Student: The target is an organic solvent tolerance-like N-terminal domain-containing protein from bacteria, possibly just one domain of it: MSITLEERQPRTDMEITSIDFQADEAIITAEGNMGEYGRTYASYHLSYNAERTGGTYTAQGRGFLNADSMASGAAVGVWRREGSMLYMDELVNIHDGSQNLGKIVIDGLKRTMVMDVYVLS

The starting nanobody, numbered sequentially rather than by an antibody scheme, is: QVQLQESGGGLVQAGGSLRLSCAASGRTSSLRTVGWFRQAPGKEREFVAAISLLTEVTKYVDSVKGRFTISRDNSKNTVYLEMNSLKPEDTAVYYCGASERFVVYRTSESAYDYWGQGTQVTVSS

The two are predicted to dock like this:
């Protein structure tokens, strides 16, 4: 069985602003223009599995839409690392009530984050 | 409750221009997206263009890119579709739709909550 999902918006490029490695988690922050969610700032809190090559995560984001309004979202997901590349899949709830599936690739050497965002509802 | 009213349709020669307006009234403060769709006789209603009322991000169907421009006024209560270089294939009833959600890039009419009654555009060859 395959599932086909509608794209919520075009592929989004964001920049990693920091990675804070701690003993039992990593905290990644990123920013960029996220389409109709505006100028977005997000944080990702990655928990390690036993092999320290993957695990679960939570995320929070806020986008400046204009001088007077913001968008917000929260996500839960799973991650895995292959060398300097991180692959993350998440379920996102946005404050307008919409829900998305996100697929994220982080390049640690280039400090880039590429997001594909699909409609769940 | 939101009401939408289109205006600006009419008969125009191929190569001509028209400007459609979509005026919103009622509880408009919760609206986030306005879009234009069109329906030719015997065909399904198709997406034309959309704009975010908050970020002004836009989306166009490929067949109208470079010829049509969607915009909004400062009050956010009126959205325009400027149609240039019109072709006979652009002949249709044009509908504006509005949504309380972030749906600029969704091309399905099911993404929109409120609809106007439509305005006829006829392009003669």
């Amino acid at each position: 069985m395959s599932i086909t999902l509608e794209e919520r918006q075009p592929r989004t490029d964001m920049e990693i602003t920091s990675i804070d490695f701690q003993a039992d988690e990593a905290i990644i922050t990123a920013e960029g223009n996220m389409g109709e969610y505006g100028r977005t700032y997000a944080s990702y809190h990655l928990s390690y599995n036993a092999e320290r090559t993957g695990g679960t995560y939570t995320a929070q984001g806020r986008g400046f839409l204009n001088a007077d309004s913001m968008a917000s979202g929260a996500a839960v997901g799973v991650w895995r690392r292959e060398g300097s590349m991180l692959y993350m899949d998440e379920l996102v709830n946005i404050h307008d009530g919409s829900q998305n599936l996100g697929k994220i690739v982080i390049d640690g050497l280039k400090r880039t984050m590429v997001m594909d965002v699909y409609v769940l509802s | 409750q939101v009401q939408l009213q289109e205006s600006g349709g009419g008969l125009v020669q191929a190569g001509g221009s028209l400007r459609l307006s979509c005026a919103a009234s009622g509880r408009t403060s919760s609206l986030r997206t306005v879009g234009w769709f069109r329906q030719a006789p015997g065909k399904e209603r198709e997406f034309v263009a959309a704009i975010s009322l908050l970020t002004e991000v836009t989306k166009y169907v490929d067949s109208v890119k470079g010829r049509f421009t969607i915009s909004r006024d400062n009050s956010k209560n009126t959205v325009y579709l400027e149609m240039n270089s019109l072709k006979p294939e652009d002949t249709a009833v044009y509908y504006c739709g509005a949504s309380e959600r972030f749906v600029v890039y969704r091309t399905s009419e099911s993404a929109y909550d409120y609809w106007g009654q439509g305005t006829q555009v006829t392009v003669s060859s």

Where do they meet?

Tutor: On a patch of target strands and loops. The binder's CDR3 lies along target residues E6 to P10, E36 and D96, while CDR2 meets E36, L65 and N66, and CDR1 reaches H95 and D96. All structures and outcomes here are model predictions, untested by experiment.

Student: In the first trial, does the CDR3 replacement F102->S make a stronger or weaker binder?

Tutor: Far weaker, by prediction. The phenyl ring nestles among target E36, Y37, L65, A71, I94, H95 and D96. With serine, no reliable pose emerges, probably because a small polar group leaves that partly hydrophobic pocket empty.

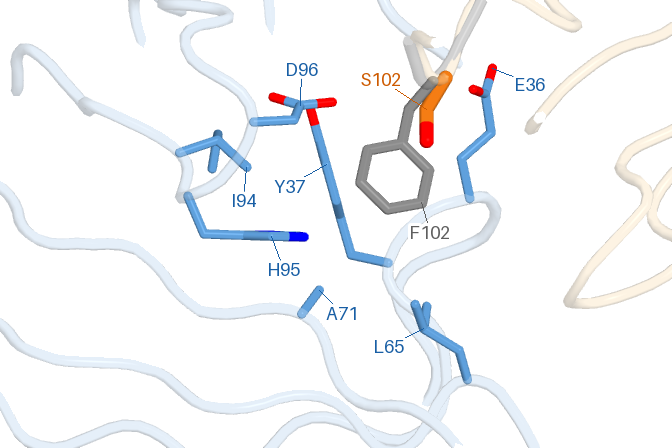
F102->S beside target Y37, L65, A71 and I94, with the old side chain gray, the new one orange and target residues blue. In every panel, a dashed line is a polar contact in that particular model; a bond that most other predictions lack is treated as absent in the text.

Student: Is V104->Y, also in CDR3, favourable?

Tutor: No, it is predicted to be very unfavourable here. Valine rests against target E36 and hydrogen-bonds to it through the backbone. The tyrosine variant has no dependable pose to show why it fails.

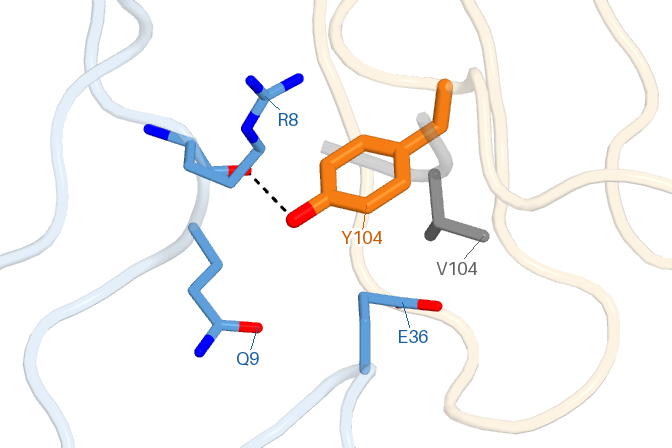
V104->Y with target R8, Q9 and E36.

Student: If we swap in L54->I, V104->I and R106->K, does the hold change?

Tutor: Yes, the modelled hold largely disappears, with no clear pose. The original binder residues touch target L65, E36 and E6 respectively, the last through a salt bridge. Each replacement is conservative, and none can be blamed individually.

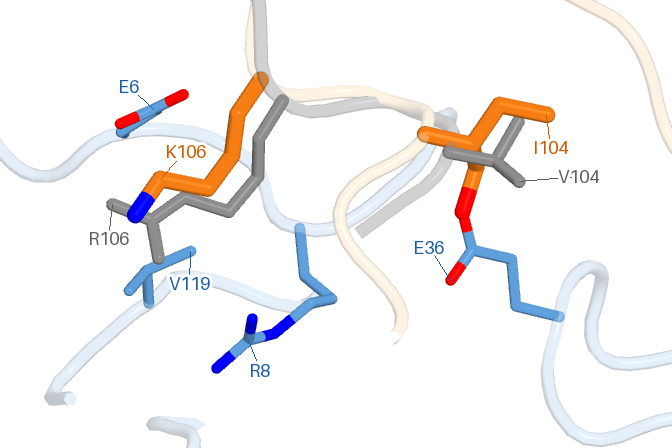
R106->K and V104->I with target E6, R8, E36 and V119.

Student: Do R32->K in CDR1, with L54->G and V57->I in CDR2, strengthen binding?

Tutor: Yes, predicted binding strengthens, and this becomes the running best. Binder K32 loses arginine's hydrogen bond to target H95 and only grazes D96. Glycine gives up contact with target L65 but keeps the backbone hydrogen bond to N66, while the larger isoleucine settles against target G35. That closer fit may help, but the replacements share the credit.

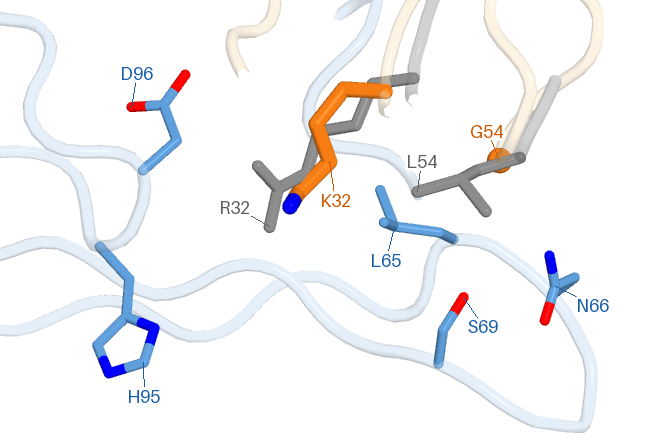
L54->G and R32->K with target L65, N66, H95 and D96.

Student: Would T55->H, V103->N and V104->N make that design stronger or weaker?

Tutor: Much weaker in the model, with no credible pose. Binder T55 lies against target L65, and both valines make backbone hydrogen bonds to target E36. Asparagine could keep such bonds in principle, so the cause is unclear.

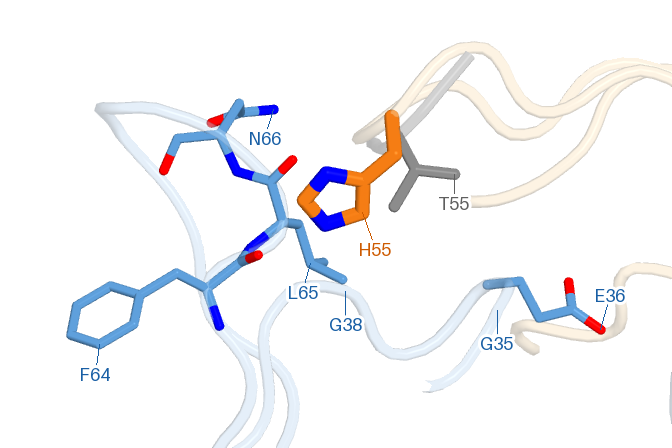
T55->H laid onto the earlier design's pose, near target E36, L65 and N66.

Student: Is V104->Y favourable on the current running best?

Tutor: No, the prediction is again strongly unfavourable. Valine's contacts with target E36 give way to an uncertain pose, so the CDR1 and CDR2 changes do not rescue tyrosine.

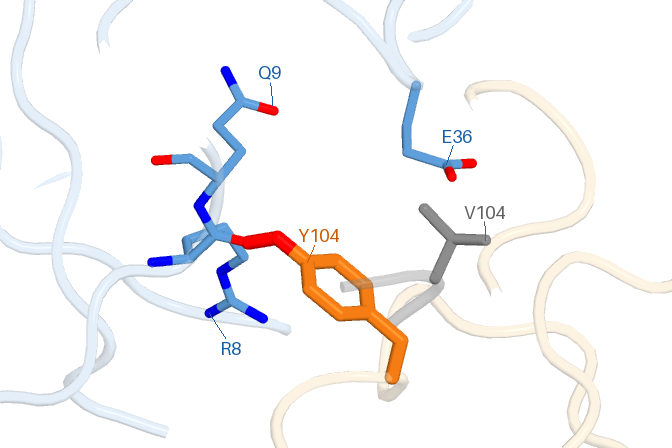
V104->Y near target R8, Q9 and E36.

Student: With V104->N alone, does the binder hold on differently?

Tutor: Yes, it is expected to lose much of its hold, and cannot be placed reliably. A small polar amide may be a poor substitute for valine's hydrocarbon surface against target E36.

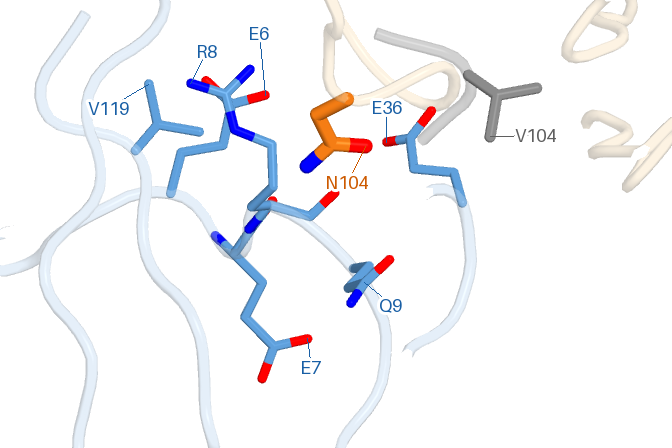
V104->N laid onto the earlier design's pose, near target R8, Q9 and E36.

Student: Do G54->Y, I57->Q and V104->I strengthen the hold?

Tutor: No, computed binding gets far weaker. Tyrosine adds contact with target L65 and S69, glutamine hydrogen-bonds to the target's E36 backbone, and isoleucine keeps valine's contacts. But binder F102 loses target A71, I94 and its backbone bond to R8. Gains at the rim seem not to repay a loosened core.

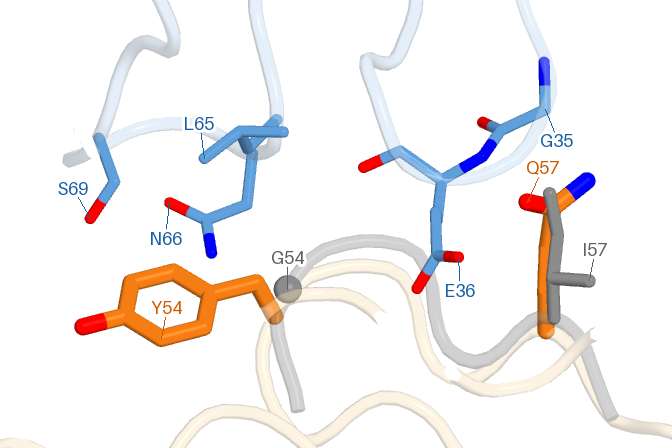
G54->Y and I57->Q with target G35, E36, L65 and S69.

Student: Are G54->L, T55->I and Y105->W a stronger or weaker combination?

Tutor: Far weaker, the model suggests, and the pose is unresolved. The original residues meet target N66, L65 and the Q9–P10 loop respectively. Every replacement adds bulk, so crowding is possible, though nothing locates it.

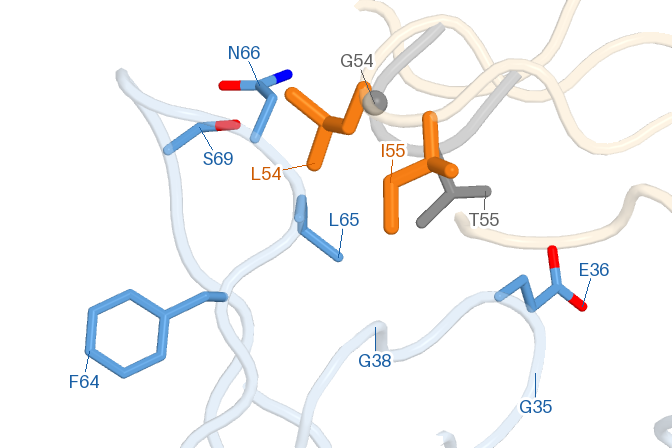
T55->I and G54->L laid onto the earlier design's pose, near target E36, L65 and N66.

Student: Are R101->K, V103->Q and S108->G, all in CDR3, favourable?

Tutor: Yes, favourable by prediction, giving a new running best. Lysine keeps arginine's contacts with target D96 and S98. Glutamine retains the backbone bond to target E36, and its longer polar side chain adds a hydrogen bond to target R8. Binder position 108 has no lasting contact either way. The new bond is a plausible contributor, but this trial does not isolate it.

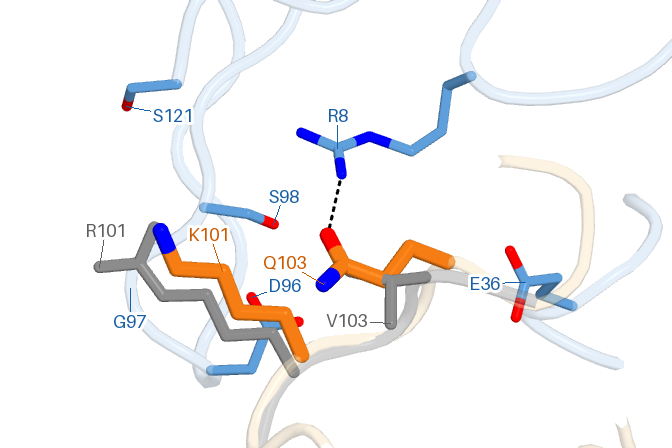
R101->K and V103->Q with target R8, E36, D96 and S98.

Student: If we swap in F102->V, does the hold change?

Tutor: Yes, the predicted hold weakens. Valine keeps target E36, Y37 and the backbone bond to D96, but no longer reaches L65, A71, I94 or H95. Being hydrophobic appears insufficient without the ring's size.

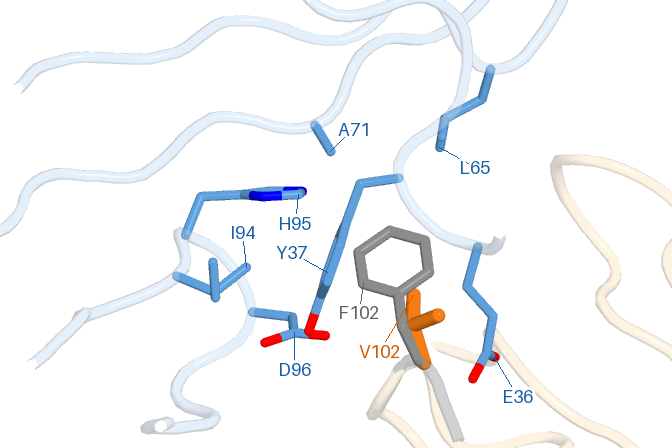
F102->V with target Y37, L65, A71 and I94.

Student: Does R106->S strengthen binding?

Tutor: No, modelled binding gets weaker. Arginine forms a salt bridge with target E6 and leans on V119, whereas serine only hydrogen-bonds to E6. Binder Q103 also loses its bond to target R8. Arginine's reach and charge seem worth the cost of sitting near the positive R8.

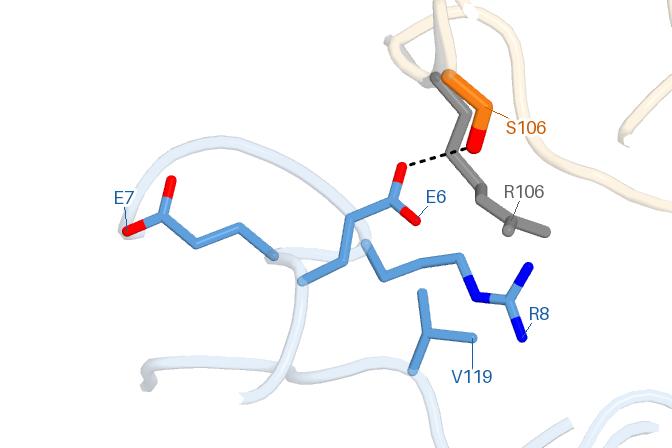
R106->S with target E6, R8 and V119.

Student: Does E100->K in CDR3 give a stronger or weaker binder?

Tutor: Neither; predicted binding is comparable, so the running best stays. Reversing the charge might seem to suit target D96, but both side chains merely brush it.

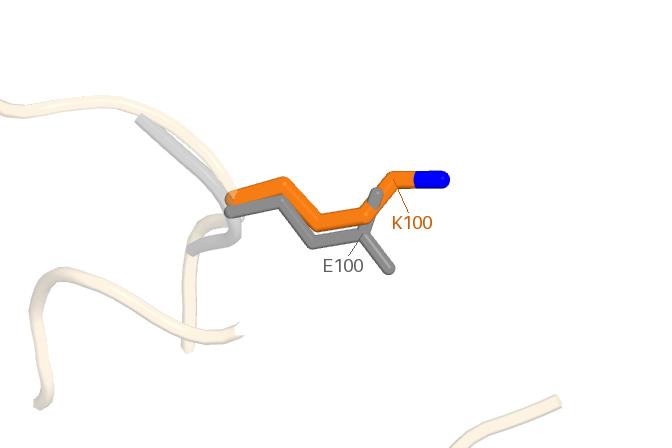
E100->K, with no target residue close enough to be drawn.

Student: Are T55->L, V104->I and R106->Y favourable together?

Tutor: No, they are computed to be highly unfavourable, leaving no trustworthy pose. Tyrosine cannot reproduce the salt bridge to target E6, which may matter, but the other replacements also alter residues touching target E36.

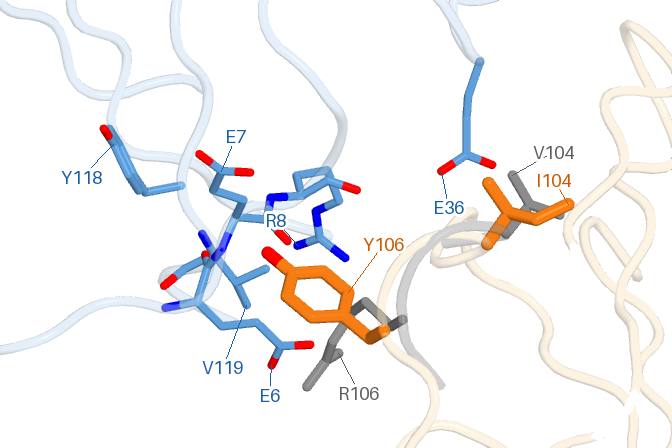
R106->Y and V104->I laid onto the earlier design's pose, near target E6, E36 and V119.

Student: With S52->T, F102->I and V104->P, does the binder hold on differently?

Tutor: Yes, its expected hold drops sharply. Threonine loses serine's faint touch on target E36, and isoleucine keeps only E36 and the backbone bond to D96. Proline, lacking an amide hydrogen, loses the backbone bond to target E36, and binder Q103 loses its own. Both the pocket and the backbone pairing suffer.

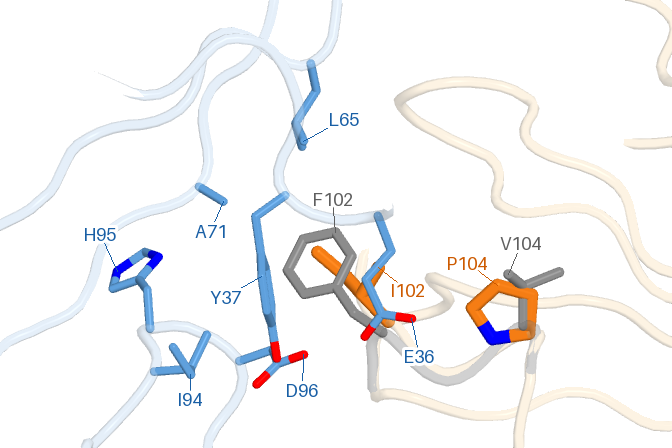
F102->I and V104->P with target E36, Y37, L65 and I94.

Student: Does V104->Y strengthen the running best as it now stands?

Tutor: Yes, predicted binding strengthens, and tyrosine is carried forward. It keeps valine's contacts with target E36, while binder S52 and I57 close in on E36 and binder Y105 trades E36 for target E7. Since this replacement last failed, only R101->K, V103->Q and S108->G have entered, so its benefit appears to depend on that setting. The contacts do not reveal how.

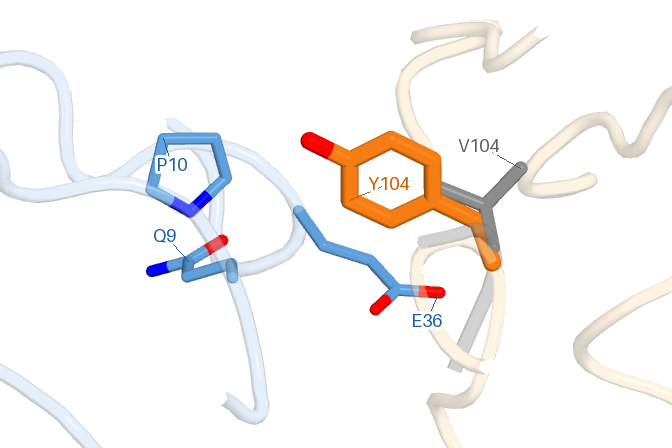
V104->Y with target Q9, P10 and E36.

Student: Would T33->K, G54->W and K101->H be stronger or weaker?

Tutor: Much weaker by prediction, with no convincing pose. Before, binder T33 skims target E36, G54 bonds to N66, and K101 lies against D96 and S98. Tryptophan's bulk or the loss of lysine's charge could hurt, but their effects cannot be separated.

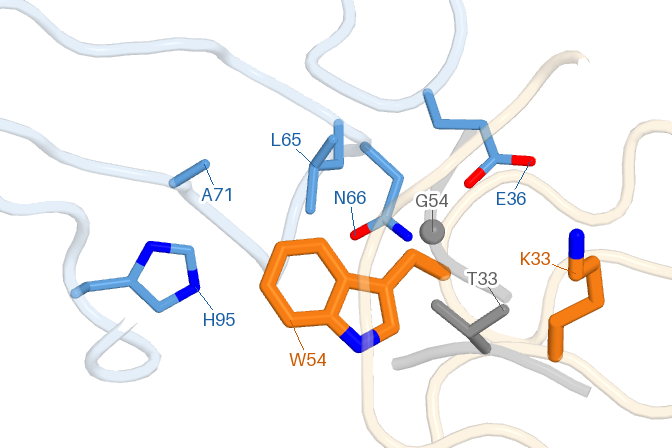
G54->W and T33->K with target E36, L65, N66 and H95.

Student: Which design is best overall?

Tutor: The one carrying R32->K, L54->G, V57->I, R101->K, V103->Q, V104->Y and S108->G. It is predicted to bind far better than the start, with a confidently modelled interface: QVQLQESGGGLVQAGGSLRLSCAASGRTSSLKTVGWFRQAPGKEREFVAAISLGTEITKYVDSVKGRFTISRDNSKNTVYLEMNSLKPEDTAVYYCGASEKFQYYRTGESAYDYWGQGTQVTVSS

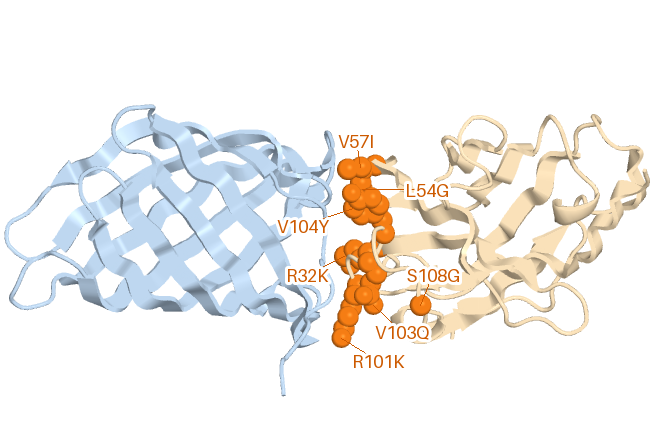
The final complex, with the target pale blue, the binder pale orange and side chains that differ from the start as orange spheres.

Student: What does this target want from a binder?

Tutor: The predictions favour an interface carried by CDR3: a large hydrophobic ring at binder 102 filling the pocket around target Y37, L65, A71 and I94, backbone hydrogen bonds from binder 103 and 104 to target E36, and a long positive side chain at binder 106 for target E6. Binder Y105 covers the target's E7–P10 loop. Tyrosine at binder 104 is favoured only alongside K101, Q103 and G108, with the glutamine reaching target R8.

In CDR2, the favoured combination has glycine at 54, threonine at 55 and isoleucine at 57, though none is tested alone. The predictions argue against shrinking binder 102 or 106 and against asparagine at 104. Proline at 104 and bulky residues at 54 or 55 are also suspect, but those replacements fail only in combination with others.